# Side-chain swaps in a minibinder against a rubrerythrin domain protein

A protein surface that mixes hydrophobic and charged groups poses a twofold problem: a binder must cover the nonpolar side chains while compensating any polar group it strips of water. The site considered here, on a bacterial rubrerythrin diiron-binding domain-containing protein, is such a surface, built mostly from helices.

Target sequence: MLKDYQMQLLGFLEQLEMEISNLYKLFAEQFPGHQDLWAEMSREELQHAEYVRTLKAFALSGHVTFDEKMTKTYTIRSIIDDIRDKYKKTENHQYSVVNALSFSLSLEQSIIEHKFYNYFSSNDPGAVLLINNIREETSAHESQVKKALDEEKKRTTVR

Starting minibinder, 89 residues: MSEIEREEAVIEAFIRDAQEAVREMRARGSSPDEMMAELERLHRRALRLLPREVARALIPISVVILKKEGGLSAREAEGIMERLRRVLQ

Predicted starting complex, target first:
Amino acid sequence: MLKDYQMQLLGFLEQLEMEISNLYKLFAEQFPGHQDLWAEMSREELQHAEYVRTLKAFALSGHVTFDEKMTKTYTIRSIIDDIRDKYKKTENHQYSVVNALSFSLSLEQSIIEHKFYNYFSSNDPGAVLLINNIREETSAHESQVKKALDEEKKRTTVR
Amino acid sequence: MSEIEREEAVIEAFIRDAQEAVREMRARGSSPDEMMAELERLHRRALRLLPREVARALIPISVVILKKEGGLSAREAEGIMERLRRVLQ
Repeated sequence: MLKDYQMQLLGFLEQLEMEISNLYKLFAEQFPGHQDLWAEMSREELQHAEYVRTLKAFALSGHVTFDEKMTKTYTIRSIIDDIRDKYKKTENHQYSVVNALSFSLSLEQSIIEHKFYNYFSSNDPGAVLLINNIREETSAHESQVKKALDEEKKRTTVR
Repeated sequence: MSEIEREEAVIEAFIRDAQEAVREMRARGSSPDEMMAELERLHRRALRLLPREVARALIPISVVILKKEGGLSAREAEGIMERLRRVLQ
């Protein structure tokens, strides 16, 4: 049985993935030099939101345990607020491609450092597979974005 | 065996069978449509053996298997997820 704070955490994790997906979709539209990178990441973040919904269904049916108390709810909310701020800046053309890549890197690093998905515990092979996939894809996103950011910085400094 | 333990065994078998099938099909050069057809068969088996909500929760797991074992891009896997949801209503 899920407690109220656990339901809230799952809701915020799902929302976080959706907000990242929406931001990356906008970045892909606004910054065509890296369109394929952001479009692929946007699709994967949308899939991560689906995986959170699956983990919730497994938790409600007894296949997943939530082992840690939620102490990071306001941290997730703060990240969501930051994403929405950057979304508005990008819509208003107040954001450069270097800004977008830098923020994307910061987002992926935040997810890794806060270990949001370590609160799930399960012997269920489906849950384990989803959680590991989220971790692996987040790590790949961080690496890909860092490479793209380094390339953009080199273009601006080589002159 | 508890109902949860029985359901976990069915899920484990689904994953094993799906991973094996997709891995083999990739090795043979099968198309994403062929992979989807095989996954549809496995999902229909799961729908007979599991509560509907648990069985449908396996659809995102197939997406992971398609990407990791089948070599599909996120775009290809997303398209298959949408099609599986439609045909497995």

Every gain, loss or absence of change described below is computed rather than measured, as are the structures. Each mutant is made from the running best, initially the starting design, and compared with it. Swapped residues always belong to the binder.

## Ala77Ser

Ala77, in the loop before binder helix 4, only grazes target Gln47. With serine, predicted binding is stronger, and the mutant becomes the running best. Ser77 hydrogen-bonds to Gln47, so the gain probably comes from giving that amide a partner with little added bulk.

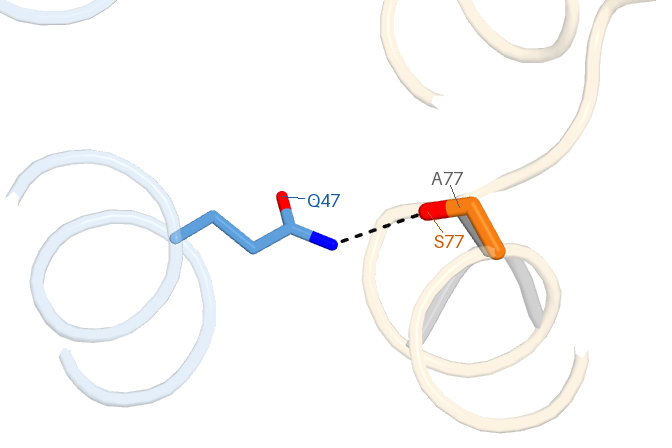
Ala77Ser beside target Gln47, with the old side chain in gray, the new one in orange and the target residue in blue. These views use one predicted model apiece and draw its polar contacts as dashes; the discussion ignores those that don't recur across predictions.

## Ala74Gln

In the same loop, Ala74 rests against target Arg43 and Glu44, and its backbone hydrogen-bonds to Gln47. Glutamine is predicted to be neutral and is not kept. It also bonds to target Gln47, but binder Lys67 and Ser77 lose their bonds to that residue, suggesting that contacts are merely redistributed.

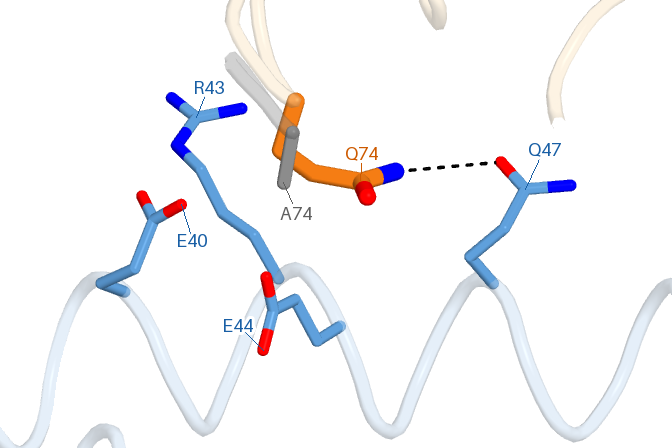
Ala74Gln with target Glu40, Arg43, Glu44 and Gln47.

## Glu3Arg

Glu3, early in helix 1, has no lasting contact with the target. Reversing its charge leaves the modelled interaction about the same, and the running best stands. Arginine only brushes target Ser61, probably too peripheral a contact to matter.

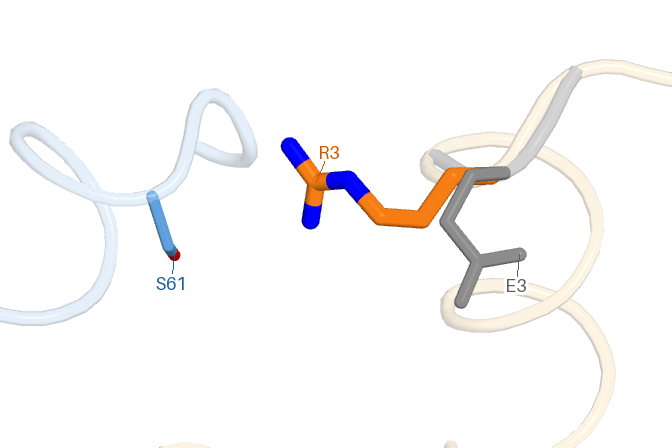
Glu3Arg with target Ser61.

## Glu78Val

Loop residue Glu78 forms a salt bridge with target Arg43. The calculation shows no clear preference for valine, so glutamate stays. Valine gives up the bridge and leans on target Gln47, which loses its bond to the backbone of binder Ala74. Either the new packing compensates or the lost interactions contribute little.

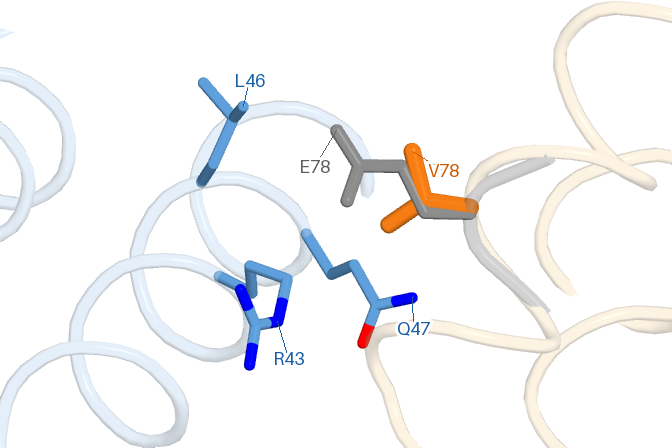
Glu78Val with target Arg43, Leu46 and Gln47.

## Ile4Arg

Ile4, in helix 1, lightly touches target Ser61, Gly62 and His63. Predicted binding hardly changes with arginine, and the swap is dropped. Arg4 hydrogen-bonds to the backbone of target Gly62, perhaps only replacing a bond that water would otherwise make.

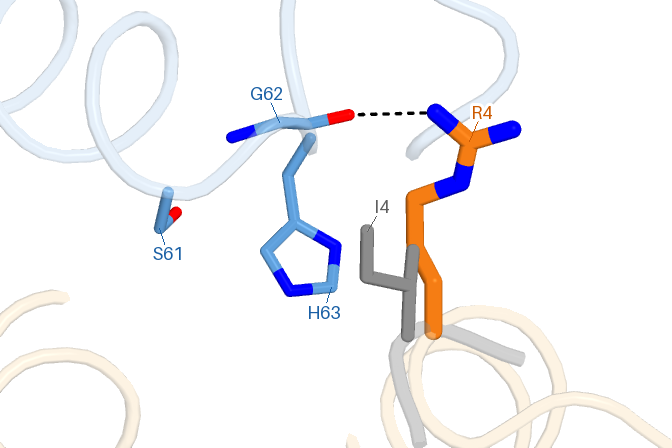
Ile4Arg with target Ser61, Gly62 and His63.

## Glu7Trp + Arg75Leu

Glu7, in helix 1, lies against target His63 and hydrogen-bonds to it, while loop residue Arg75 contacts target Arg43. The pair is predicted to be deleterious and is discarded. Tryptophan loses the bond and scarcely meets His63. Leucine still touches Arg43, but the salt bridge from binder Glu78 disappears. This mutant alone cannot apportion the cost.

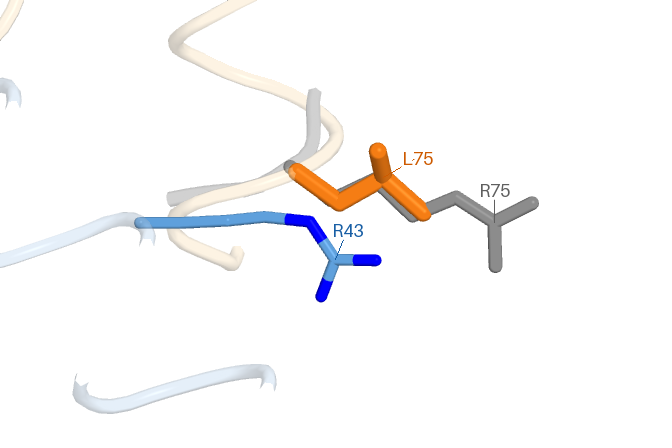
The Arg75Leu swap with target Arg43.

## Val64Phe

Val64, in helix 3, nestles among target Tyr51, Leu129 and Asn133. With phenylalanine the modelled interaction gets much weaker, and valine is retained. The ring keeps Leu129 and Asn133 but loses Tyr51, and the binder loop loses contacts with target Arg43, Glu44 and Gln47. Phenylalanine is probably too large for this space and displaces the binder.

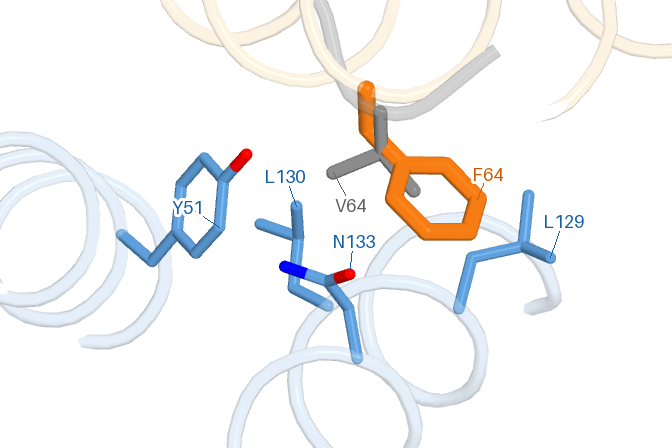
Val64Phe with target Tyr51, Leu129, Leu130 and Asn133.

## Glu7Lys + Arg75Gln

These swaps again replace Glu7, the hydrogen-bond partner of target His63, and Arg75, the neighbor of target Arg43. The mutant is disfavored by the calculation and set aside. Both new residues touch the same partners, but the His63 bond and the salt bridge from binder Glu78 are gone. Since Glu78Val sheds that bridge without evident cost, the hydrogen bond is the likelier cause.

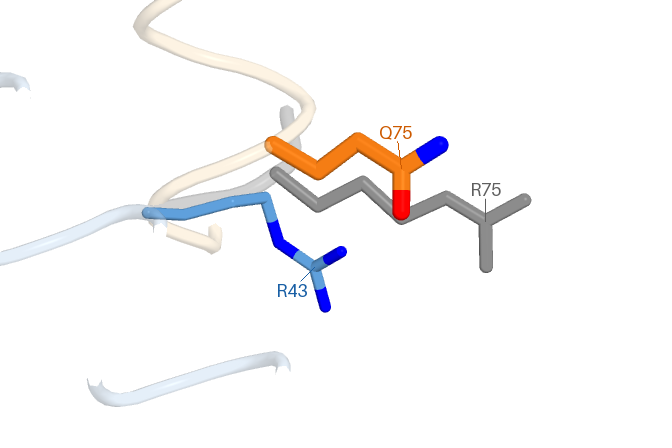
The Arg75Gln swap with target Arg43.

## Lys68Glu

Lys68, in helix 3, forms a salt bridge with target Glu136. The charge reversal is predicted to be neutral, and lysine remains. Glu68 sits near the like charge of Glu136 but hydrogen-bonds to target Asn133, which may offset the repulsion. The bridge from binder Glu78 is also lost.

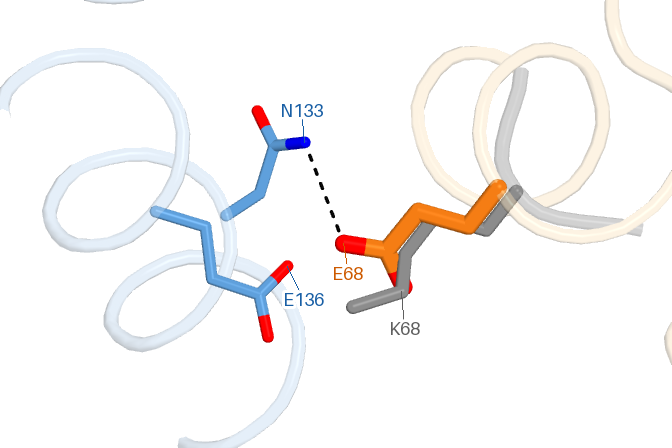
Lys68Glu with target Asn133 and Glu136.

## Glu7Val

Here Glu7, hydrogen-bonded to target His63, is replaced on its own. Predicted binding is weaker, so the running best is unchanged. Valine touches the histidine, but its side chain cannot hydrogen-bond. Every replacement tried at this position loses the bond and occurs in a disfavored mutant, which suggests that contact alone is insufficient.

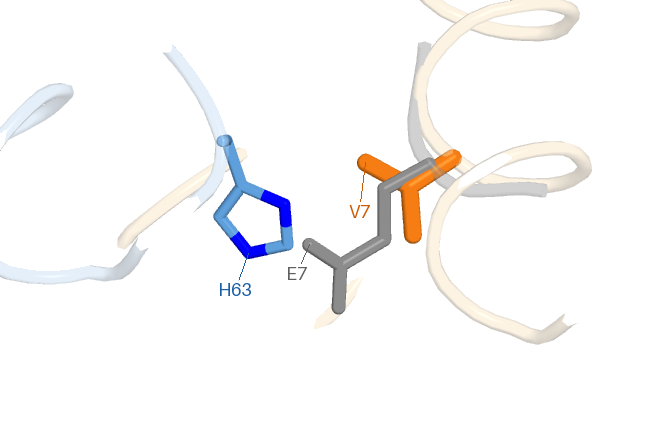
Glu7Val with target His63.

## Glu12Gly + Ser73Thr

Glu12, in helix 1, lies against target Pro125, and loop residue Ser73 just reaches target Glu40. The modelled interaction gets stronger, and both swaps enter the running best. Gly12 and Thr73 only graze those partners, but binder Glu8 gains a hydrogen bond to target His63 and contact with Asp124, while binder Ile61 reaches target Leu129. Removing the glutamate side chain may let helix 1 settle closer, although neither swap is tested alone.

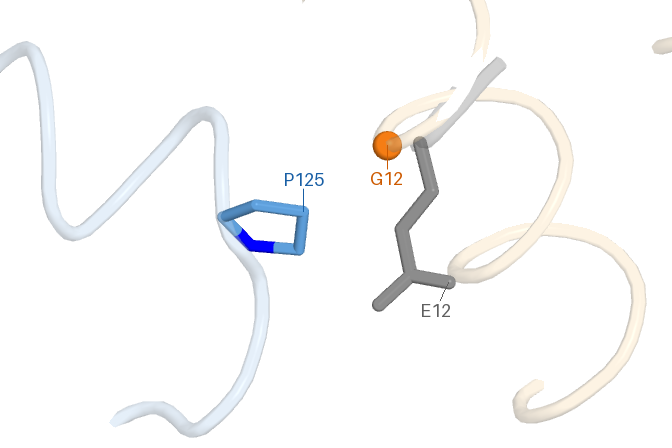
The Glu12Gly swap with target Pro125.

## Ala74Ile

Ala74 now touches target Arg43 and makes backbone hydrogen bonds to Glu40 and Gln47. Isoleucine makes little difference to predicted binding and is not adopted. It spreads across target Glu40, Arg43, Glu44 and Gln47, but the backbone bonds vanish, as does a salt bridge from binder Lys67 to Glu44. Added packing appears to balance lost polar interactions.

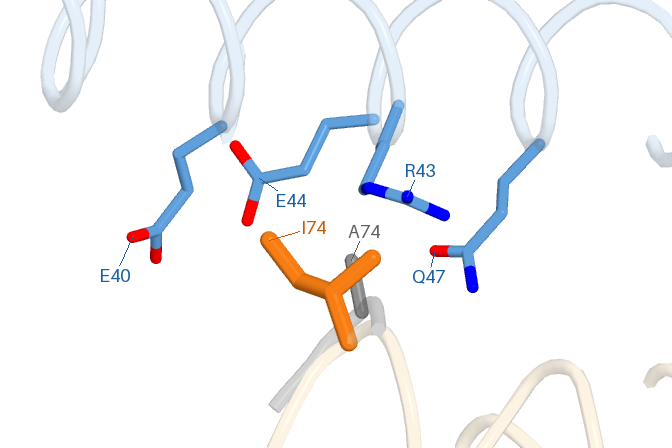
Ala74Ile with target Glu40, Arg43, Glu44 and Gln47.

## Ala57Arg

Binder Ala57, in helix 3, contacts target Phe58. Arginine is favored by the calculation and is carried forward. It lies along target Thr54, Ala57 and Phe58 and hydrogen-bonds to Ser61, while binder Ile11 also meets Phe58. Arginine probably suits this stretch because its aliphatic stem can cover nonpolar surface while its tip reaches a polar partner.

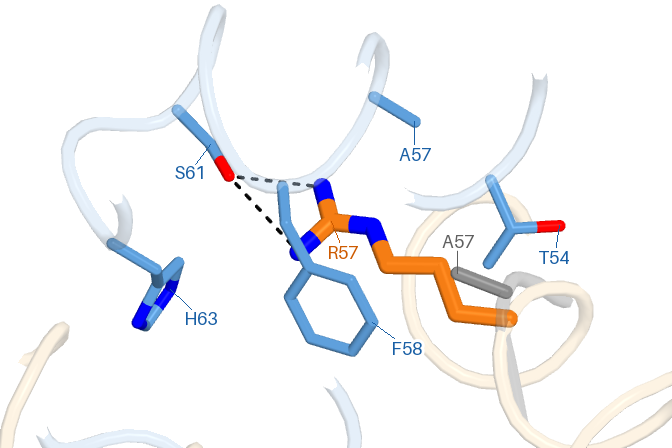
Binder Ala57Arg with target Thr54, Ala57, Phe58, Ser61 and His63.

## Val64Ile

Val64 still sits among target Tyr51, Leu129 and Asn133. Enlarging it to isoleucine is predicted to be neutral, so valine stays. Isoleucine keeps these neighbors and adds target Leu130. The space apparently accepts an extra carbon, though not a phenyl ring.

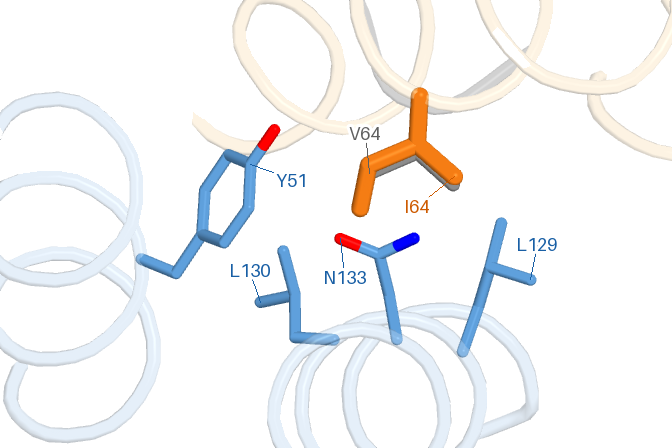
Val64Ile with target Tyr51, Leu129, Leu130 and Asn133.

## Glu8Met

Glu8, in helix 1, hydrogen-bonds to target His63 and touches Asn123 and the like-charged Asp124. The modelled interaction is about as strong with methionine, which is not kept. Methionine touches the same residues without the bond or the charge repulsion, and those changes may cancel.

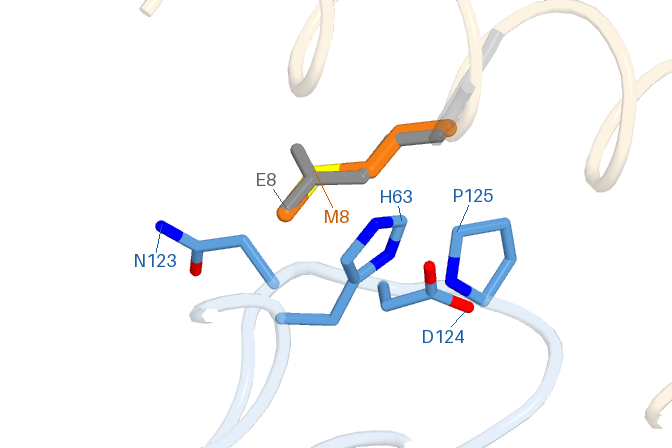
Glu8Met with target His63, Asn123, Asp124 and Pro125.

## Ile4Val

In the running best, Ile4 rests on target His63. Shortening it to valine leaves predicted binding essentially level, and isoleucine is retained. Valine preserves the contact, so the extra carbon seems dispensable.

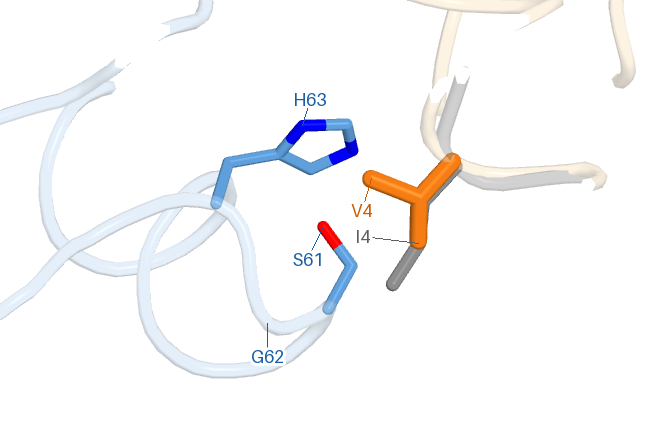
Ile4Val with target Ser61, Gly62 and His63.

## Glu12Gly + Ala57Arg + Ser73Thr + Ala77Ser

The best design overall carries these four swaps. Its predicted binding is much stronger than that of the starting design, and its interface is modelled with confidence.

Final sequence: MSEIEREEAVIGAFIRDAQEAVREMRARGSSPDEMMAELERLHRRALRLLPREVARRLIPISVVILKKEGGLTARESEGIMERLRRVLQ

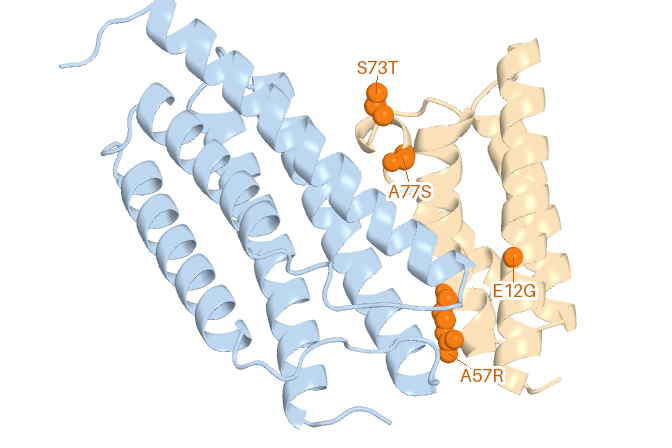
The final complex, with the target in pale blue, the binder in pale orange and side chains that differ from the start as orange spheres.

The predictions favor a hydrophobic center in which binder Pro60, Ile61 and Val64, supported by Ile11 and Ile15, cover target Tyr51, Phe58, Leu129 and Leu130. Of these binder positions only 64 is varied, and it suits a compact branched side chain, valine or isoleucine.

Around that center they favor well-placed hydrogen bonds: glutamate at binder position 7 for target His63, arginine at 57 reaching past target Phe58 to Ser61, and serine at 77 for target Gln47. Glycine at 12 and threonine at 73 are favored as a pair. Binder positions 3, 4, 8, 68, 74 and 78 tolerate the swaps tried without predicted gain, even when a salt bridge is lost. The changes to avoid, according to the calculations, are an aromatic ring at 64 and any side chain at 7 that gives up the bond to target His63.